Designing a nanobody against a hydrogenase maturation protease

The target, a bacterial hydrogenase maturation protease: MKTIIIGLGNPILSDDSVGIKVARKIKERVKSQANISIDIIEAYAGGIRLMDELVGYDRAFIVDAMVTKDNTPGAIRSLSFSDLISTRNMVCAHDMNLPTAIEMGRMLGMRLPSEIRIWGIEAADVETFGEELTEDVAKAVPLAVERVMDELRNEGRQL

The starting binder, a 122-residue nanobody: QVQLQESGGGLVQPGGSLTLSCAASGYTSNIIFIGWFRQAPGKENEGVAAILMRDGSATYADSVKGRFTISRDNAKDTVYLRMNSLKPEDTAIYYCASYAWDDDLGEPDYYWGQGTQVTVSS

Here is the predicted structure of the unmutated complex.
């Protein structure tokens, strides 16, 4: 099973960097685990560009900032691919035409993951230039790391 | 629902060109992307090219990259597949399909045209 973990965001727009920071921490956690076949990357665009990064993987775990009307900074929401297909609303801060891009790639014969899971972290500030997270979003980072790591260990289970 | 009408198929020499057209009508506002598929005798249906209706972004199967171009008119009611440098292995029935939101399913689904034959004679 070949897994990719993607931190999606903009590293210089405050809370819009949260997915990237989660990915960086996961990368540090797995450095000493040579028996794990995973790739961990940062990505800065959604849509077809993000879909291109998924080609050849069996599972994809994506972490991104989320902006909703609920305004609960630091809240973590886990979404499966089927959850994204059934809504027309943007769930995350970046271009979340990912379900569309995946369907386009699959129809064209690209080998794309059969399992895609997304963790959205509710952001407080995605407009201020800077690398720092706001307090509630920063507190969410270690929690999001644990959730992604738990799912990574859940090999062969589709929950 | 959306309705699709294809045209432009025919017989062409190897190395030749054809342009297929797909006219969309009905509930076209629900269309997410339009794609071309093809089915050769004895083979499975395969996707060839797709164009996203929102911004015109196009994606291609590896077997046709650099030879085929998908595009649309400004009114977004006709999608074209320009096929250059045609090879005998491009011989197939070509289908236009829309990937569009289906309110009854609560998710997108494919809606198909009738197909048009493309034959590349050796």

The nanobody sits against a target helix bearing T100, E103, M104, M107 and L108, and reaches a nearby loop at R88. Numbering runs sequentially along each chain, not by an antibody scheme. All structures and effects on binding here are computed, not measured. Each trial makes replacements in the binder and is compared with the current lead, initially the starting design.

Is it true that Y99->N with Y110->V binds more poorly than the current lead? Prediction: yes, far more poorly. Both CDR3 tyrosines rest against target E103, and Y110 also hydrogen bonds to it. With smaller side chains the model cannot place the binder reliably, perhaps because that glutamate loses both aromatic partners.

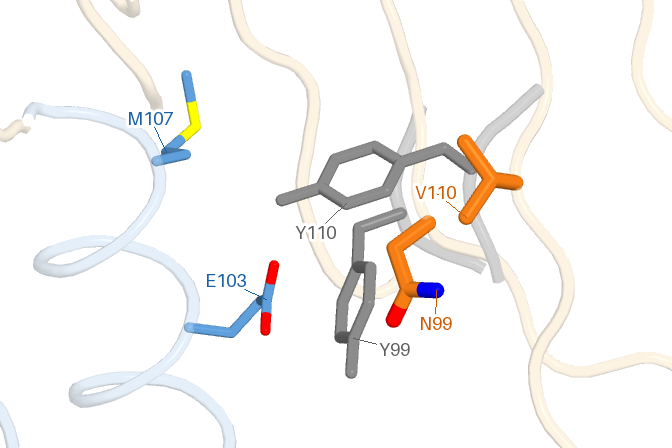
Y110->V and Y99->N overlaid on the lead's pose near target E103 and M107, with old side chains gray, new ones orange and target residues blue. These views use one predicted model apiece and draw its polar contacts as dashes; the text goes by what most predictions agree on, which may be fewer bonds.

True or false: G35->N, A50->S, S57->N and G106->S together strengthen binding. Prediction: false, it gets much weaker. A50 in CDR2 lies against target M104 and M107, while the other three only graze the target. No dependable pose emerges. Polar groups may suit the methionines poorly, but no single replacement can be blamed.

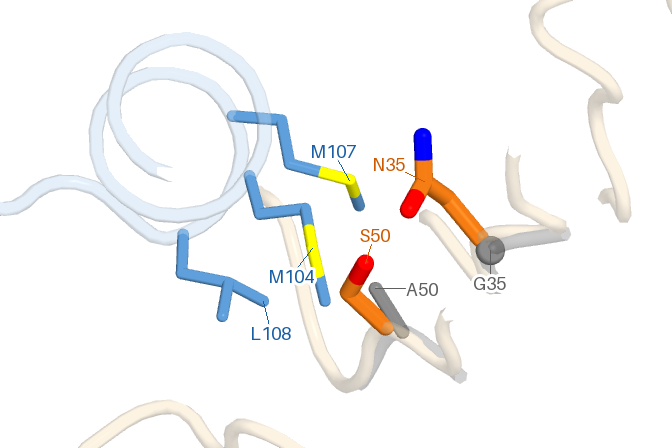
A50->S and G35->N overlaid on the lead's pose near target M104, M107 and L108.

Is the variant with A50->T, S57->K, G106->S and Y110->T a stronger or weaker binder? Prediction: much weaker. It again puts a hydroxyl beside the target's methionines and removes the tyrosine that bonds to target E103. Either could matter, but the pose is too uncertain to tell.

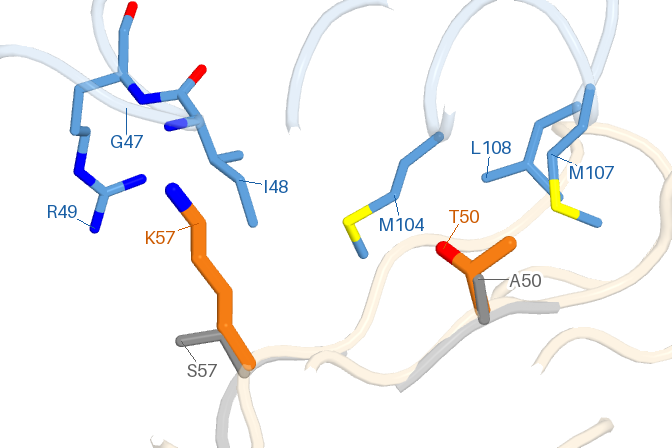
A50->T and S57->K overlaid on the lead's pose near target I48, R49, M104 and M107.

Which binds more tightly, the current lead or a variant with R54->Y, S57->R, E107->D and Y110->W? Prediction: the lead, by far. Tyrosine cannot keep R54's salt bridge to target D95, and tryptophan lacks the hydroxyl of Y110. The variant finds no convincing pose, so these remain possible causes only.

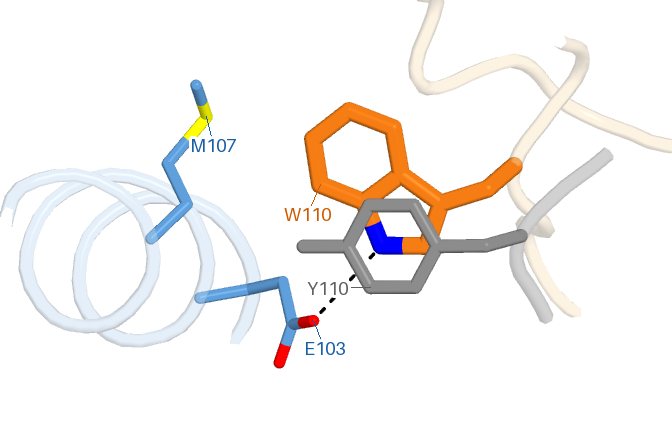
Y110->W beside target E103 and M107.

Would a colleague be right to expect poorer binding from T59->L with Y99->W? Prediction: no, binding is far stronger. In CDR2, T59 meets only target L108, whereas leucine also reaches I48, M104 and M110, a nonpolar patch well suited to it. W99 keeps the contact with target E103 and extends to T100. Both plausibly bury more surface, and the pair is carried forward as the current lead.

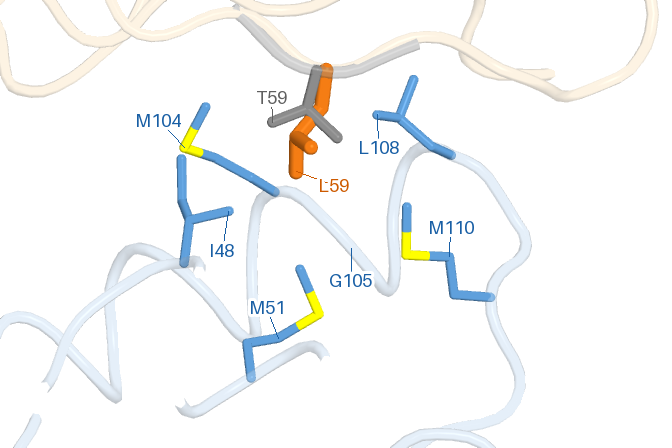
T59->L among target I48, M51, M104, L108 and M110.

True or false: L52->K with S57->V improves binding. Prediction: false, it is essentially unchanged. Lysine keeps the leucine's contact with target M104, adds T100 and hydrogen bonds to N97. Position 57 stays marginal. The cost of partly burying a charge may offset the new contacts, and the lead stays.

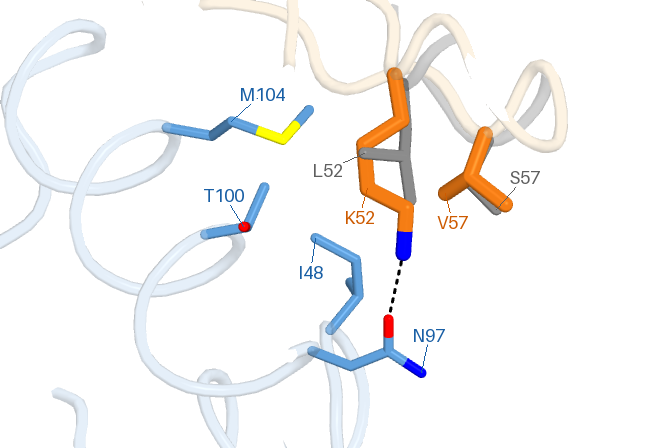
L52->K and S57->V beside target I48, N97, T100 and M104.

Do F33->L, W99->V, D103->E and G106->S make a stronger or weaker binder? Prediction: a far weaker one, with no reliable pose. F33 in CDR1 covers target E103, M104 and M107, W99 covers T100 and E103, and the binder's D103 pairs with target R88. Shrinking both aromatics probably leaves the helix poorly covered, though the other replacements may contribute.

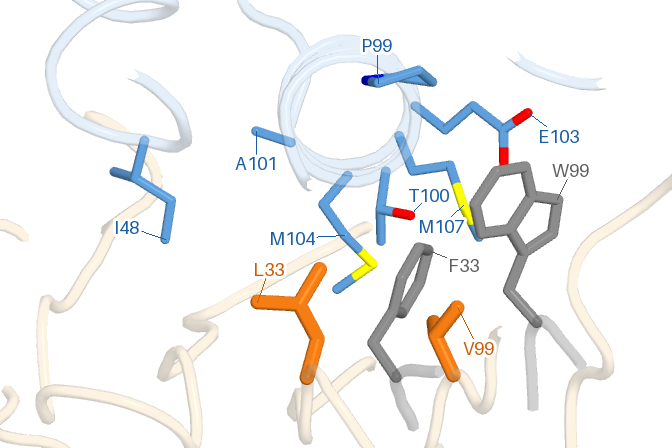
F33->L and W99->V near target T100, E103, M104 and M107.

Compare G35->K plus D103->G with the current lead: which holds the target more tightly? Prediction: the lead, by a wide margin. G35 lies just at the edge of target M107, where a long, charged lysine may not fit, and glycine at 103 gives up the salt bridge to target R88. The model cannot settle on a placement.

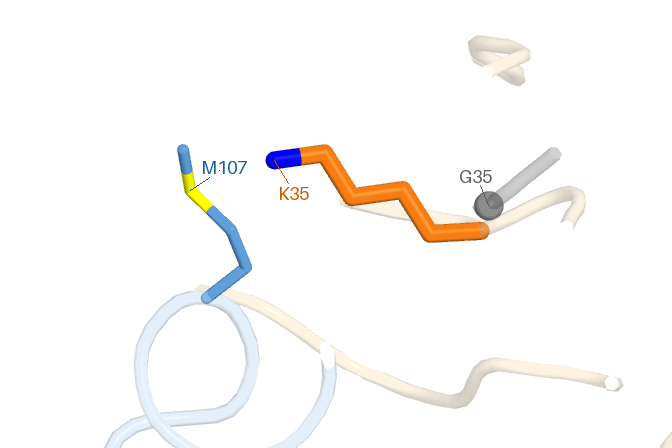
G35->K beside target M107.

Is it true that I32->Y, L52->I, S57->D and E107->V together weaken binding? Prediction: no, they strengthen it. In CDR1, I32 touches only target T100, while tyrosine adds M90 and a hydrogen bond to the R88 backbone. I52 spreads from target M104 to I48, N97 and T100. V107 settles against target S86, which the glutamate only skimmed, and D57 stays peripheral.

Elsewhere, the binder's N30 and D55 gain hydrogen bonds to target R88 and N97 respectively, and its F33 gains contact with T100, while its G47 loses a backbone bond to target M107. The credit cannot be divided, and all four replacements enter the current lead.

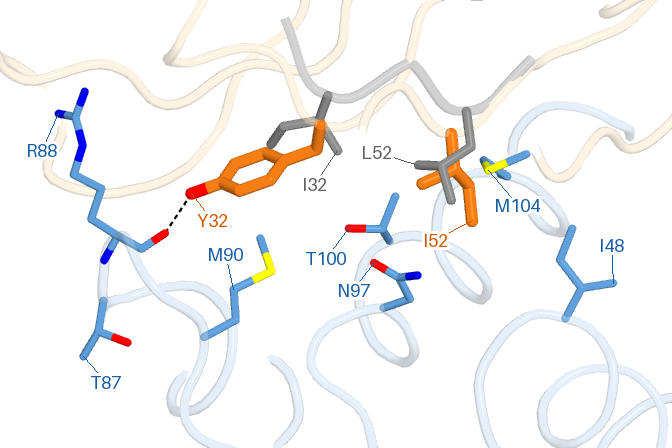
L52->I and I32->Y near target I48, R88, M90, N97, T100 and M104.

True or false: S29->R, Y32->N, F33->H and R54->K tighten binding. Prediction: false, it weakens greatly. N32 keeps target T100 but loses M90 and the R88 backbone, and H33 no longer reaches target M107. The binder's W99 and W101 also lose target M90 and T87 respectively. Positions 29 and 54 offer little contact before or after, so the smaller, more polar replacements at 32 and 33 are the likelier causes.

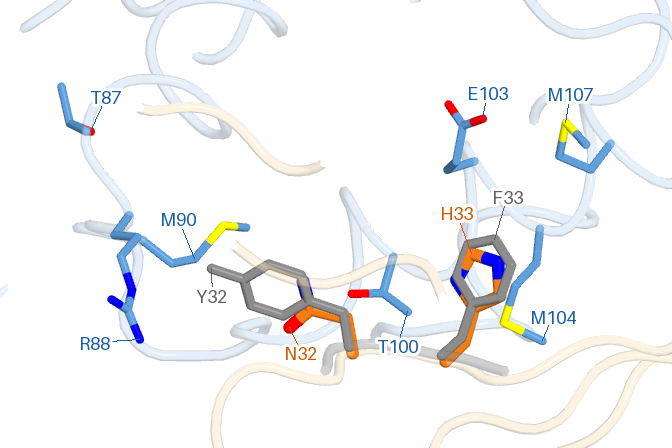
F33->H and Y32->N near target R88, M90, T100, M104 and M107.

Is the variant with I51->L and P108->T stronger or weaker? Prediction: much weaker. Position 51 only brushes target M104 either way, but threonine largely gives up the proline's contact with target I85. The binder's Y32 also loses target R88 and M90, and L59 loses I48. The rigid proline may hold CDR3 in a shape that supports its neighbors.

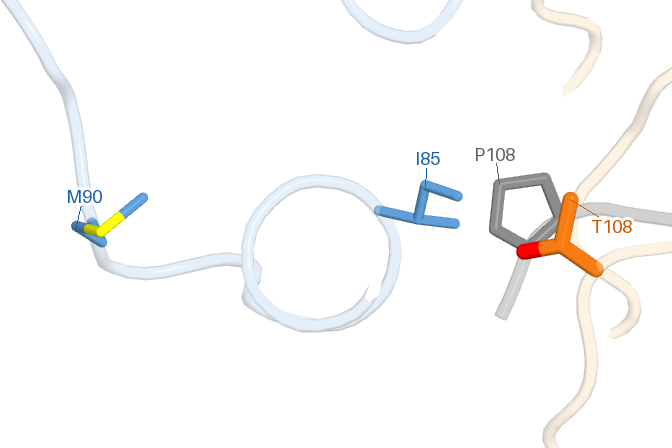
P108->T beside target I85 and M90.

Which binds better, the current lead or Y32->I with D55->S? Prediction: the lead, by a clear margin. Back as isoleucine, position 32 touches only target T100, and serine at 55 drops the hydrogen bond to target N97. Contacts from the binder's I52 and L59 to target I48, and from W99 to M90, also go. The lost hydrogen bonds may help seat the whole interface.

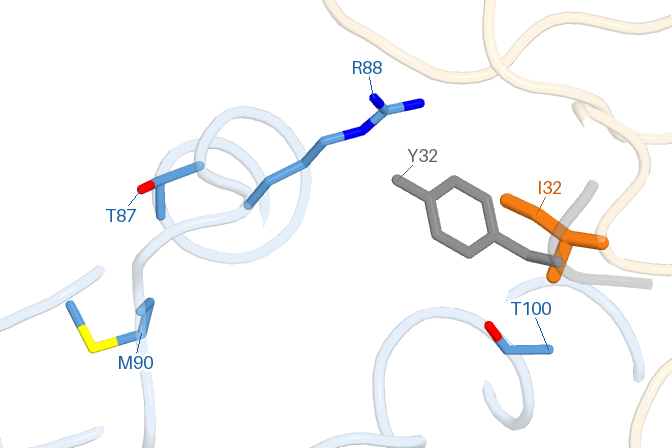
Y32->I near target T87, R88, M90 and T100.

Is a colleague right that S29->T with Y110->D binds more poorly? Prediction: yes, it is weaker. Position 29 loses only a glancing contact with target R88. At 110, a ring that hydrogen bonds to target E103 becomes a negative charge close to that glutamate, so repulsion is a likely cause. The binder's A50 also loses target M107, although D57 gains I48.

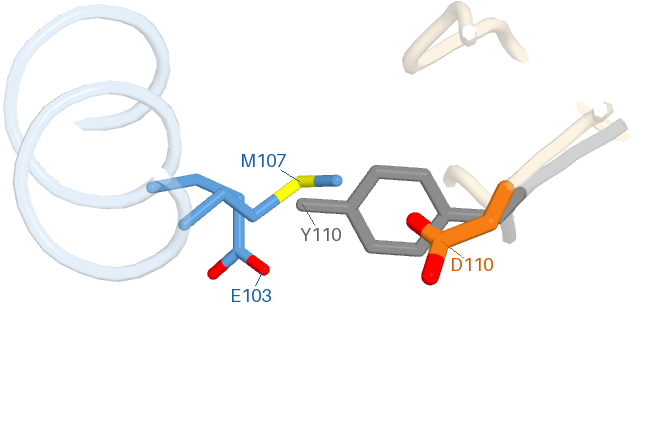
Y110->D beside target E103 and M107.

True or false: D57->V with L59->V strengthens binding. Prediction: false, it gets weaker. V57 gains a firmer contact with target I48. The shorter V59 keeps target I48, M104 and L108 but falls short of M51 and M110, which suggests that this patch needs reach as well as a nonpolar side chain.

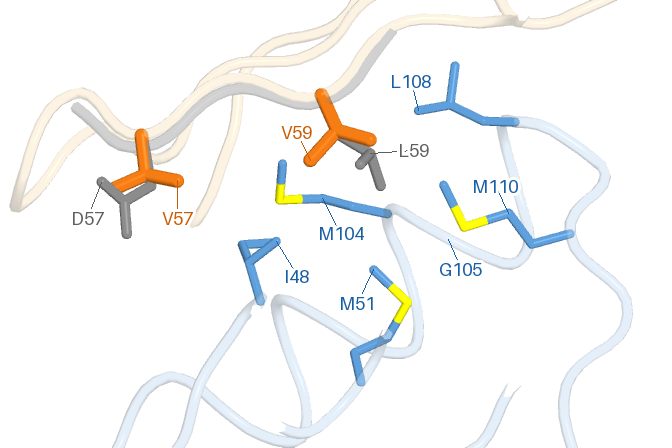
L59->V and D57->V near target I48, M51, M104, L108 and M110.

Do D103->T and V107->L give a stronger or weaker binder? Prediction: neither, it is about on par. Threonine gives up the salt bridge to target R88, while leucine adds target I85 to the valine's contact with S86. Either the effects cancel or both are small. The lead is retained.

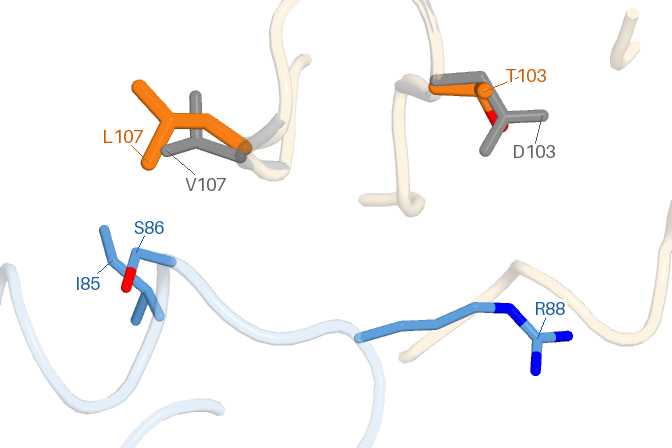
V107->L and D103->T near target I85, S86 and R88.

Compare Y32->Q plus L59->Y with the current lead: which binds more tightly? Prediction: the lead, by a long way. Q32 hydrogen bonds to target T100 but loses M90 and the R88 backbone. Y59 keeps target I48, L108 and M110 but loses M51 and M104. The binder shifts, picking up some contacts while its N30, A50 and W99 lose others. The rigid ring may fit the patch less well than leucine does.

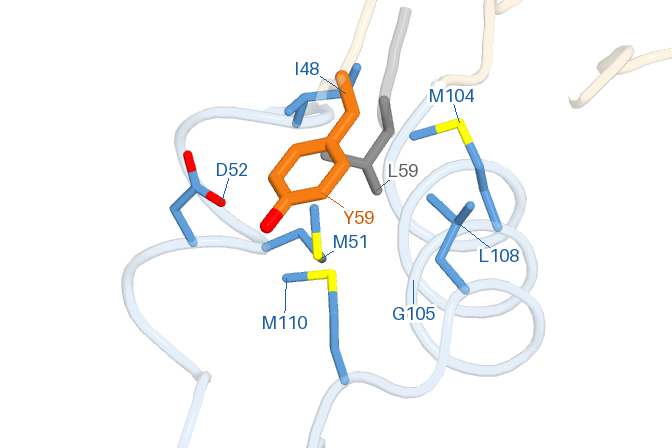
L59->Y among target I48, M51, M104, L108 and M110.

Is it true that I52->D with D57->S weakens binding? Prediction: yes, severely, and no credible pose remains. I52 nestles among target I48, N97, T100 and M104, a mostly nonpolar setting where a short carboxylate is probably costly to bury. Serine at the marginal position 57 is present in earlier leads, so aspartate at 52 is the likelier cause.

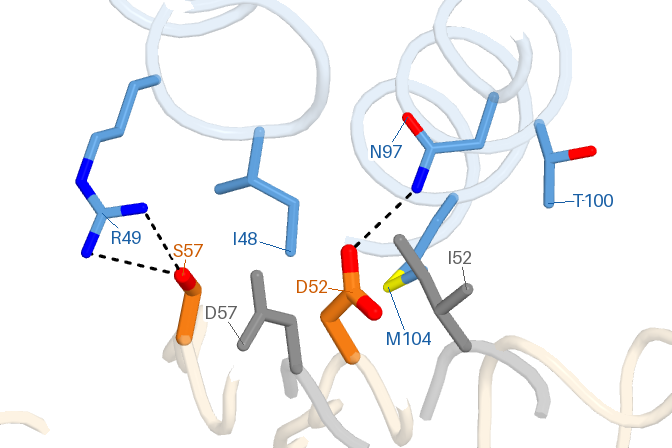
I52->D and D57->S near target I48, R49, N97, T100 and M104.

The best design carries I32->Y, L52->I, S57->D, T59->L, Y99->W and E107->V. It has a confidently modelled interface and is predicted to bind far better than the start.

Its sequence: QVQLQESGGGLVQPGGSLTLSCAASGYTSNIYFIGWFRQAPGKENEGVAAIIMRDGDALYADSVKGRFTISRDNAKDTVYLRMNSLKPEDTAIYYCASWAWDDDLGVPDYYWGQGTQVTVSS

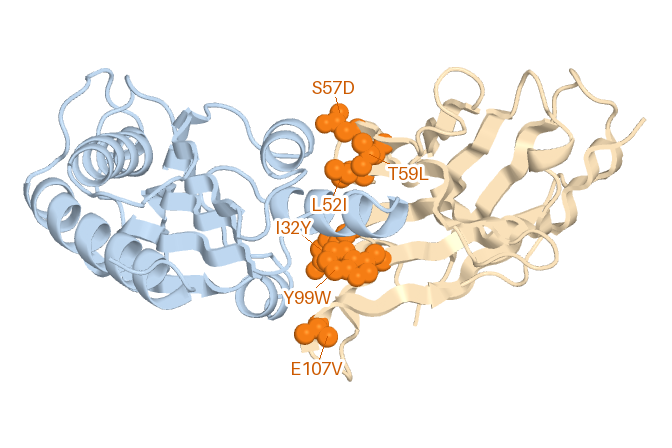
The final complex, with the target pale blue, the binder pale orange and side chains that differ from the start as orange spheres.

For this target, the predictions favor nonpolar cover over I48, M51, M104, M107, L108 and M110, supplied by the binder's F33, F37, A50, I52 and L59. Leucine appears to have the right length and shape at 59. They also favor aromatics around target T100 and E103, with W99 for breadth and Y110 for its hydrogen bond. At the target loop, the binder's Y32 reaches M90 and the R88 backbone, W101 lies along S86 to R88, and P108 meets I85. The binder's N30 and D55 add hydrogen bonds at the edges, while the D103 salt bridge seems dispensable, at least alongside L107.

The predictions disfavor shrinking those aromatics, putting an acid at binder position 52 or 110, adding bulk at 35, making 50 polar and replacing the proline at 108. Every trial combines replacements, so each of these preferences is an inference.